Scientist: An arginine stands out on one of the target's helices, next to a hydrophobic patch and a strand with exposed backbone. The target is flagellar protein FlbD from Candidatus Desantisbacteria, possibly just one domain, and the binder is a nanobody, numbered sequentially along its chain.

Target: MVKVTRLNNSEFYINPHQIESIQATPDTIIALINGQKYIVKETVDELLGLIIKYRRTVAPTCLPPGNDVD

Starting nanobody: QVQLVESGGGSVQAGGSLRLSCAASGSVSSIKEMGWFRQAPGKEREGVAALSTRYGTTYYADSVKGRFTVSLDNAKNTVYLQMNSLKPEDTALYYCAANTIYVEGRMYERMFDYWGQGTQVTVSA

A model of the two together, with the target as the first chain:
């Protein structure tokens, strides 16, 4: 689960396995597989960082050699 | 759980064309984005082209727009990269990659959990 923040500062948890897509226009929008959408305060970069941290906690992964993310 | 196998690399003279293929197998229903990265000698790996498996929306790096086309055959779970008007600076090791979340508007390398072994593309002047 990943904790995110609505524009009204309320917090909630999202299951990254249920996420279909992420976009910014200009706010960050999370669309779930079931069609539900959420607007969150986290930037896309912040949200992706949280998802990557979640993935490492649940299933630690060796990063590809010499590769960084933006 | 997902395996990616690239093919179609090779050598070609400048101005030529190549088509790369990447076949996905395993738990392919979880894949939301497929695409191509490349790494030239002495350079960092960069995103080249990608598409959403559900929406068909495409992304291209500025350096390849108008020359490269990414496409998907859902029946075969295979993504293609058609490379036209090739230049010597396109010489690189090309990797197929897959992501379980579609991120619109850009490729974020660390989100791609599945990678192929890479296929070499060499463009002679």
């Amino acid at each position: 689960m990943v904790k995110v923040t609505r524009l009204n500062n309320s917090e909630f948890y999202i299951n990254p396995h249920q996420i279909e897509s992420i976009q910014a226009t200009p706010d960050t929008i999370i669309a779930l597989i079931n069609g539900q959408k959420y607007i969150v305060k986290e930037t896309v970069d912040e949200l992706l960082g949280l998802i990557i941290k979640y993935r490492r906690t649940v299933a630690p992964t060796c990063l590809p050699p010499g590769n960084d993310v933006d | 759980q997902v395996q990616l196998v690239e093919s179609g690399g090779g050598s070609v003279q400048a101005g030529g064309s190549l088509r790369l293929s990447c076949a996905a197998s395993g738990s392919v229903s979880s894949i939301k984005e497929m695409g191509w990265f490349r790494q030239a000698p002495g350079k960092e790996r960069e995103g080249v082209a990608a598409l959403s498996t559900r929406y068909g929306t495409t992304y291209y790096a500025d350096s390849v727009k108008g020359r490269f086309t990414v496409s998907l055959d859902n029946a075969k779970n295979t993504v293609y990269l058609q490379m036209n008007s090739l230049k010597p600076e396109d010489t690189a090791l090309y990797y197929c990659a897959a992501n379980t979340i579609y991120v619109e508007g850009r490729m974020y390398e660390r989100m791609f959990d599945y990678w192929g072994q890479g296929t070499q593309v060499t463009v002679s002047a």

Colleague: That arginine is the target's Arg55, which faces the binder's CDR3 loop. All the structures and binding effects we discuss are computed, not measured.

Scientist: What does R110E do in CDR3?

Colleague: Predicted binding is reduced. Arg110 rests against the target's Ile52 and Val69, while glutamate keeps only Ile52. Binder Tyr55 also loses contact with target Glu20. Those losses may explain it, and the starting design stays.

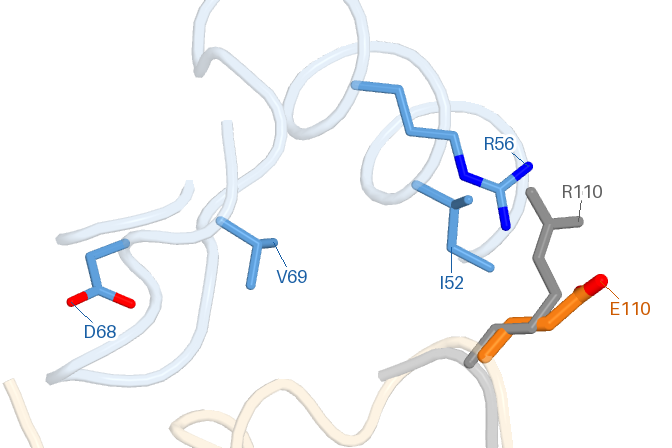
R110E near target Ile52, Arg56, Asp68 and Val69, with the old side chain gray, the new one orange and target residues blue. The close-ups each come from a single predicted structure, whose polar contacts are dashed; the description keeps to bonds found in a majority of the models.

Scientist: And D113S, in the same loop?

Colleague: The modelled interface improves, making this the best design so far. Aspartate's salt bridge to target Arg55 becomes a hydrogen bond from serine. The contacts don't explain the gain, but a salt bridge is evidently not automatically the better option.

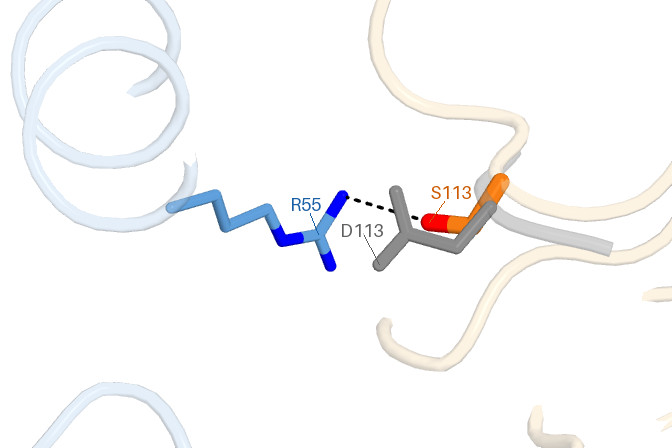
D113S beside target Arg55.

Scientist: What about K32G in CDR1 with Y102Q in CDR3?

Colleague: The pair underperforms badly in silico and is dropped. Lys32 lies against target Glu20 and Ile33, while Tyr102 touches Ser21 and pairs its backbone with Glu20 and Ile22. The variant cannot be placed reliably on the target. Both substitutions remove bulk along the strand, and either could be responsible.

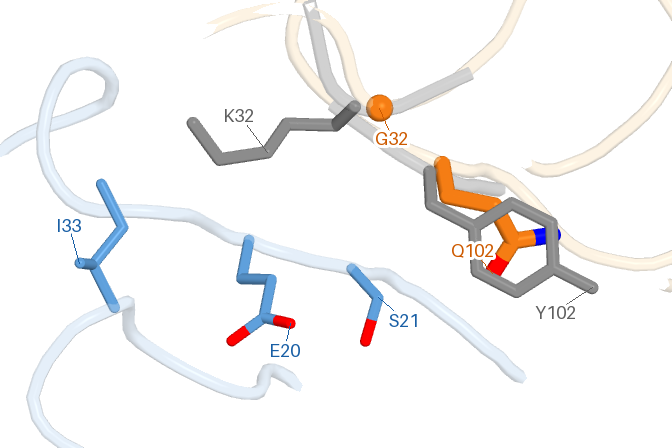
K32G and Y102Q with target Glu20, Ser21 and Ile33.

Scientist: How does R110L fare?

Colleague: Predicted binding is essentially unchanged, so Arg110 stays. Leucine touches target Ile52 just as arginine does. A positive charge seems unnecessary here, although the negative one is unfavorable.

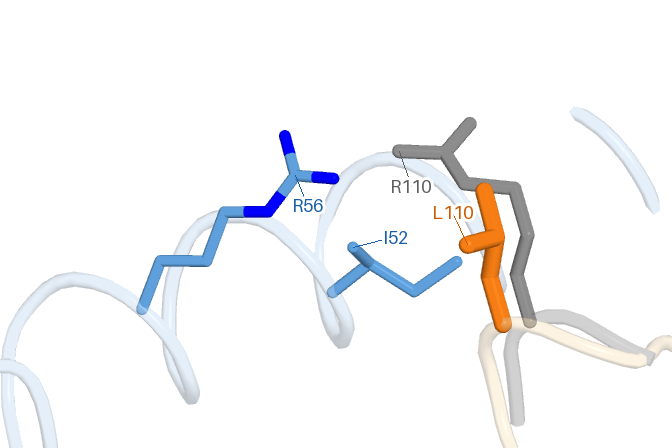
R110L near target Ile52 and Arg56.

Scientist: What happens with T57P in CDR2?

Colleague: It scores below the best design so far and is discarded. Neither residue touches the target consistently, so contacts offer no explanation. Proline restricts the backbone and might disturb the loop.

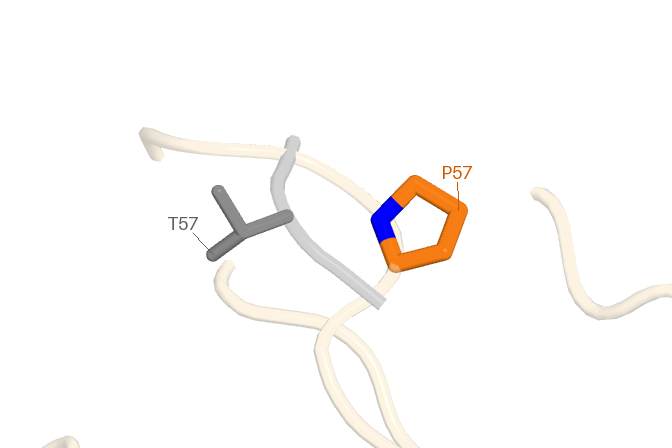
T57P, with the old binder overlaid on the new pose and no target residue close enough to draw.

Scientist: Suppose K32H comes with N99A and F112Y in CDR3?

Colleague: Together they outperform in silico and become the best design so far. His32 preserves lysine's contacts with target Glu20 and Ile33. Ala99 gives up asparagine's marginal contact with Arg55, and neither ring at 112 steadily meets the target. Elsewhere, binder Tyr55 gains a hydrogen bond to Glu20. That may help, but no single substitution can take the credit.

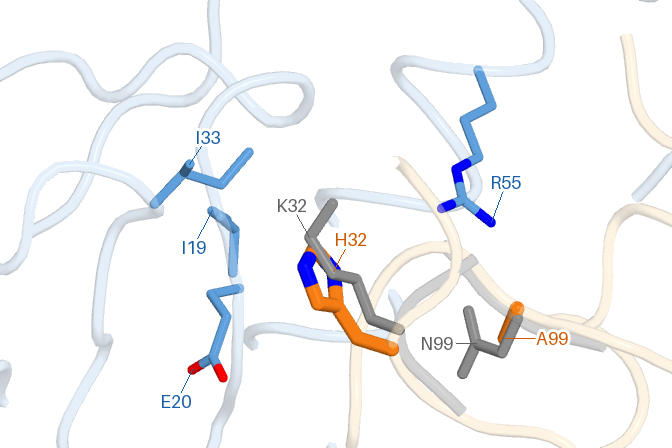
K32H and N99A with target Ile19, Glu20, Ile33 and Arg55.

Scientist: What does Y102L do?

Colleague: It is predicted to weaken binding sharply, so tyrosine stays. Leucine keeps the backbone hydrogen bonds to target Glu20 and Ile22 and still touches Ser21. Farther away, framework Arg45 loses its hydrogen bond to the backbone of target Pro65. The local contacts don't account for so large a drop; perhaps the aromatic ring supports the loop's shape.

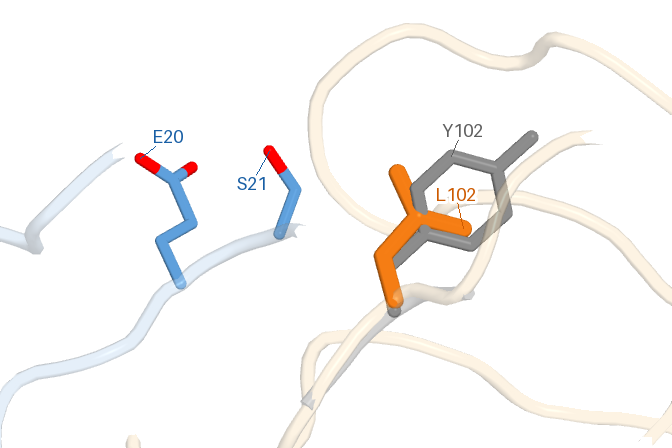
Y102L beside target Glu20 and Ser21.

Scientist: And R54Y in CDR2 together with R106T in CDR3?

Colleague: The modelled interface deteriorates greatly, and neither is kept. Tyr54 still touches target Glu20 but cannot form arginine's salt bridge. Thr106 loses the salt bridge to target Asp45 and has no lasting contact. Leaving both acids without these positive partners is the likely cost, though their shares can't be separated.

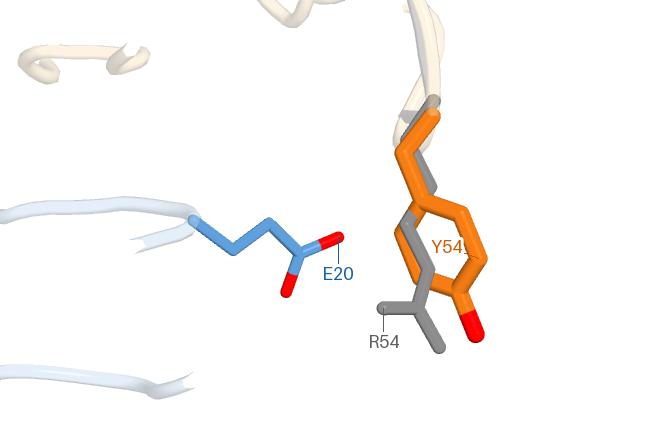
R54Y beside target Glu20.

Scientist: What about I101W in CDR3?

Colleague: It scores far below the best design so far and is set aside. Ile101 nestles among target Ile19, Ser21, Ile22 and Ile51, where strand meets helix. With tryptophan, no dependable binding pose emerges, suggesting that its broad ring is too large for this mostly hydrophobic pocket.

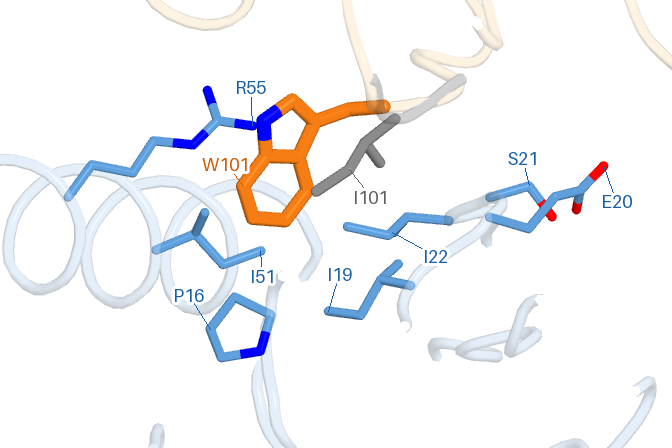
I101W overlaid on the earlier pose, among target Pro16, Ile19, Glu20, Ser21, Ile22, Ile51 and Arg55.

Scientist: How does R106Y do?

Colleague: Predicted binding is strongly reduced, so Arg106 remains. Its salt bridge with target Asp45 gives way to a glancing tyrosine contact. With only this position changed, the case for a long, positive side chain here is more direct.

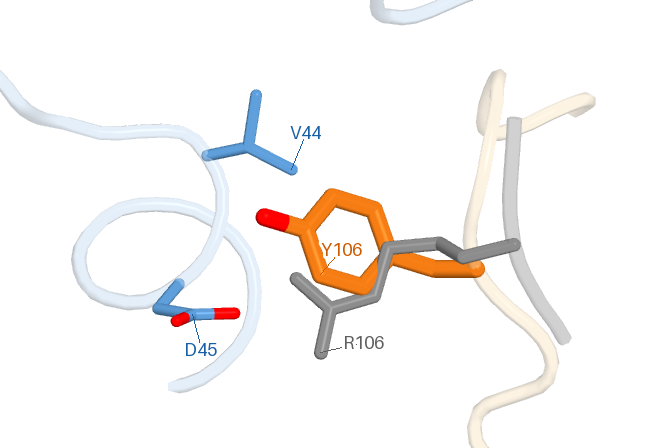
R106Y near target Val44 and Asp45.

Scientist: And R106Y combined with E104W, also in CDR3?

Colleague: That underperforms in silico and is dropped, though the loss is smaller than with R106Y alone. Trp104 keeps glutamate's backbone hydrogen bonding to target Ile22 and its contact with Gln23. Tyr106 now hydrogen-bonds to Asp45 and leans on Leu48. Tryptophan may help the tyrosine settle, without making up for the salt bridge.

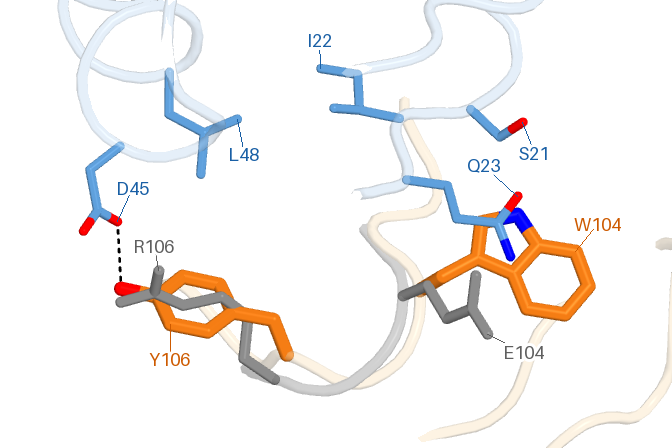
E104W and R106Y with target Ser21, Ile22, Gln23, Asp45 and Leu48.

Scientist: What does M111E do in CDR3?

Colleague: The modelled interface deteriorates severely, and methionine stays. Met111 covers target Leu48 and Ile52 while its backbone hydrogen-bonds to Arg55. The glutamate variant has no reliable pose, probably because burying a carboxylate against hydrophobic side chains is costly.

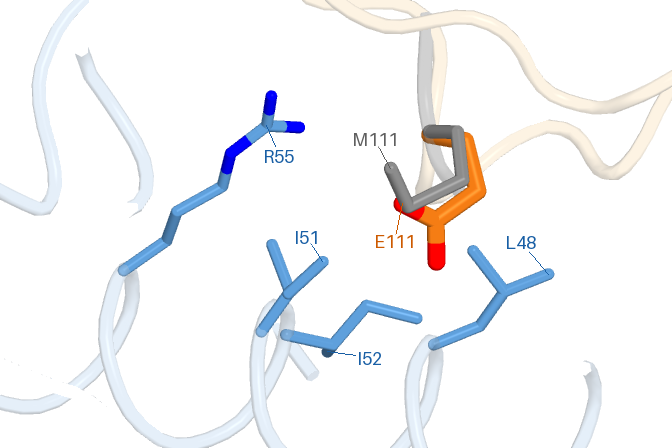
M111E overlaid on the earlier pose, with target Leu48, Ile51, Ile52 and Arg55.

Scientist: What about the CDR3 pair T100E and I101P?

Colleague: They score far below the best design so far and are discarded. Thr100 hydrogen-bonds to target Arg55 and Ile101 fills the pocket, but the variant's placement is too uncertain to give new contacts. Proline could distort the backbone just before it pairs with the target's strand, although glutamate may also contribute.

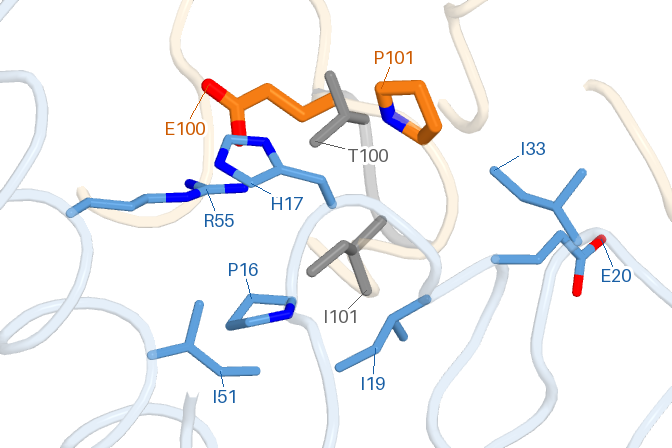
T100E and I101P overlaid on the earlier pose, with target Pro16, His17, Ile19, Glu20, Ile33, Ile51 and Arg55.

Scientist: And I101L with Y108I, again in CDR3?

Colleague: This pair is predicted to weaken binding greatly and is not kept. Leu101 holds on to target Ile19 but loses Ser21, Ile22 and Ile51. Ile108 only grazes Leu48 and Ile52, where tyrosine packs. The binder shifts: Arg106 gains contact with target Val44, while framework Arg45 and Trp115 lose Pro65 and Pro64, respectively. The pocket may need isoleucine's particular branching, but this trial doesn't isolate that.

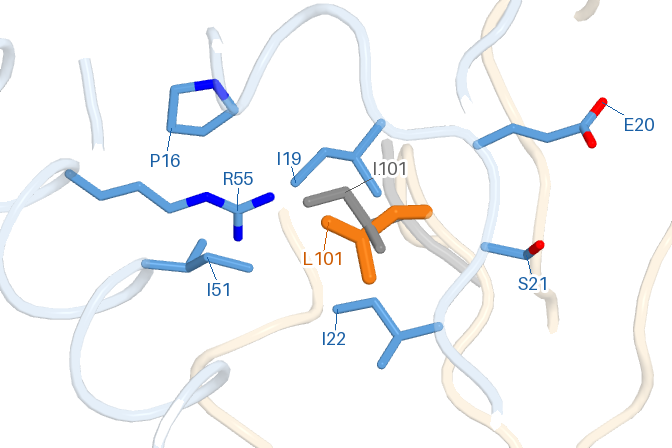
I101L among target Pro16, Ile19, Glu20, Ser21, Ile22, Ile51 and Arg55.

Scientist: How do Y108N and S113E fare?

Colleague: Predicted binding is improved, and this becomes the best design so far. Ser113 by now only brushes target Arg55, whereas glutamate lies against it and forms a salt bridge. Asn108 gives up most of tyrosine's contact with Leu48 and Ile52, and binder Arg106 gains contact with Val44. Glutamate's extra length may suit Arg55 better than the original aspartate does, though the gain belongs to the pair.

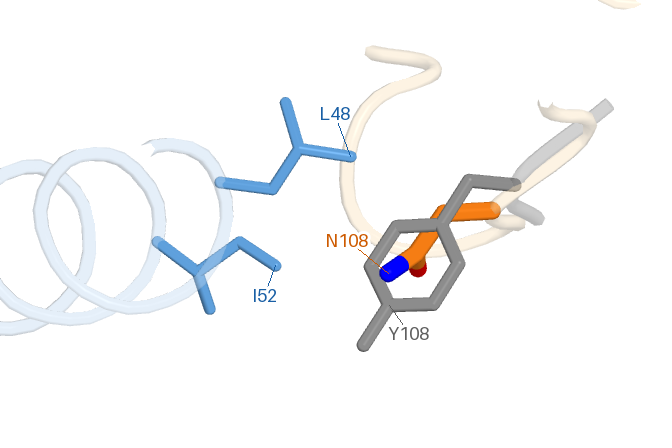
Y108N near target Leu48 and Ile52.

Scientist: What happens with R106K and M111Q?

Colleague: They underperform heavily in silico, and neither is kept. Arg106 engages target Val44 and Asp45, and Met111 covers Leu48, Ile51 and Ile52; the variant finds no trustworthy pose. Lysine keeps the charge with less reach, while glutamine brings a polar group to the hydrophobic patch. The latter echoes M111E, but either could matter.

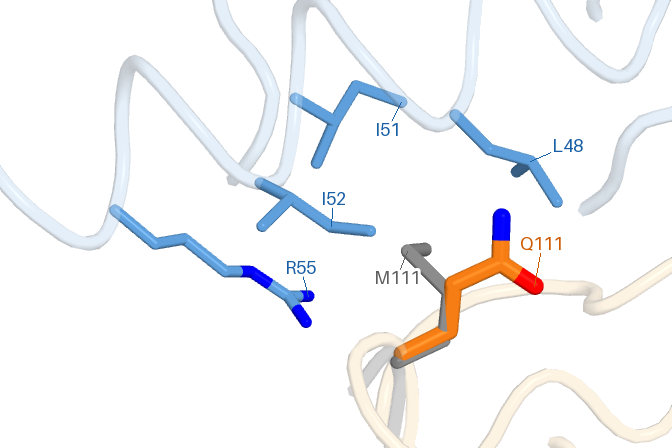
M111Q overlaid on the earlier pose, with target Leu48, Ile51, Ile52 and Arg55.

Scientist: Which design is best overall?

Colleague: The one carrying K32H, N99A, Y108N, F112Y and, by way of serine, D113E. It scores far above the starting nanobody, with a confidently predicted interface.

Final nanobody: QVQLVESGGGSVQAGGSLRLSCAASGSVSSIHEMGWFRQAPGKEREGVAALSTRYGTTYYADSVKGRFTVSLDNAKNTVYLQMNSLKPEDTALYYCAAATIYVEGRMNERMYEYWGQGTQVTVSA

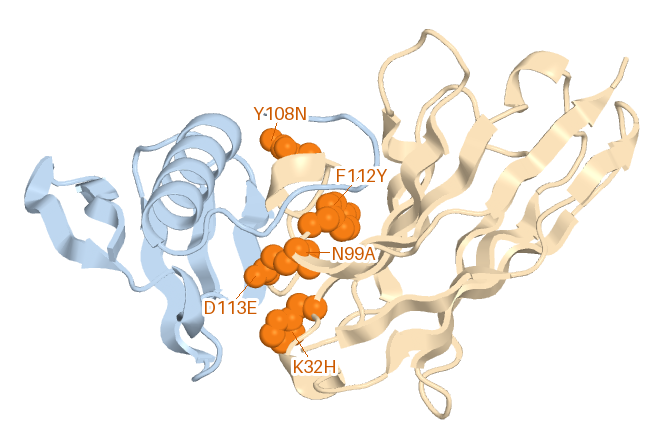
The final complex, with the target pale blue, the binder pale orange and side chains that differ from the start as orange spheres.

Scientist: So what does this target want from a binder?

Colleague: The predictions favor a CDR3 that pairs its backbone with the target's strand at Glu20 and Ile22, keeping tyrosine at binder position 102. Binder Ile101 fits the pocket between strand and helix, while Val103 and Met111 cover the hydrophobic face around target Leu48.

Around that core, they favor complementary polar groups: binder Arg106 for target Asp45, Arg54 and Tyr55 for Glu20, and Thr100 and Glu113 for Arg55. Position 110 accepts arginine or leucine, and 108 can do without its ring, at least alongside Glu113.

They argue against tryptophan at 101, leucine at 102, glutamate at 110, proline at 57, charged or polar replacements for Met111, and giving up the salt bridge from Arg106.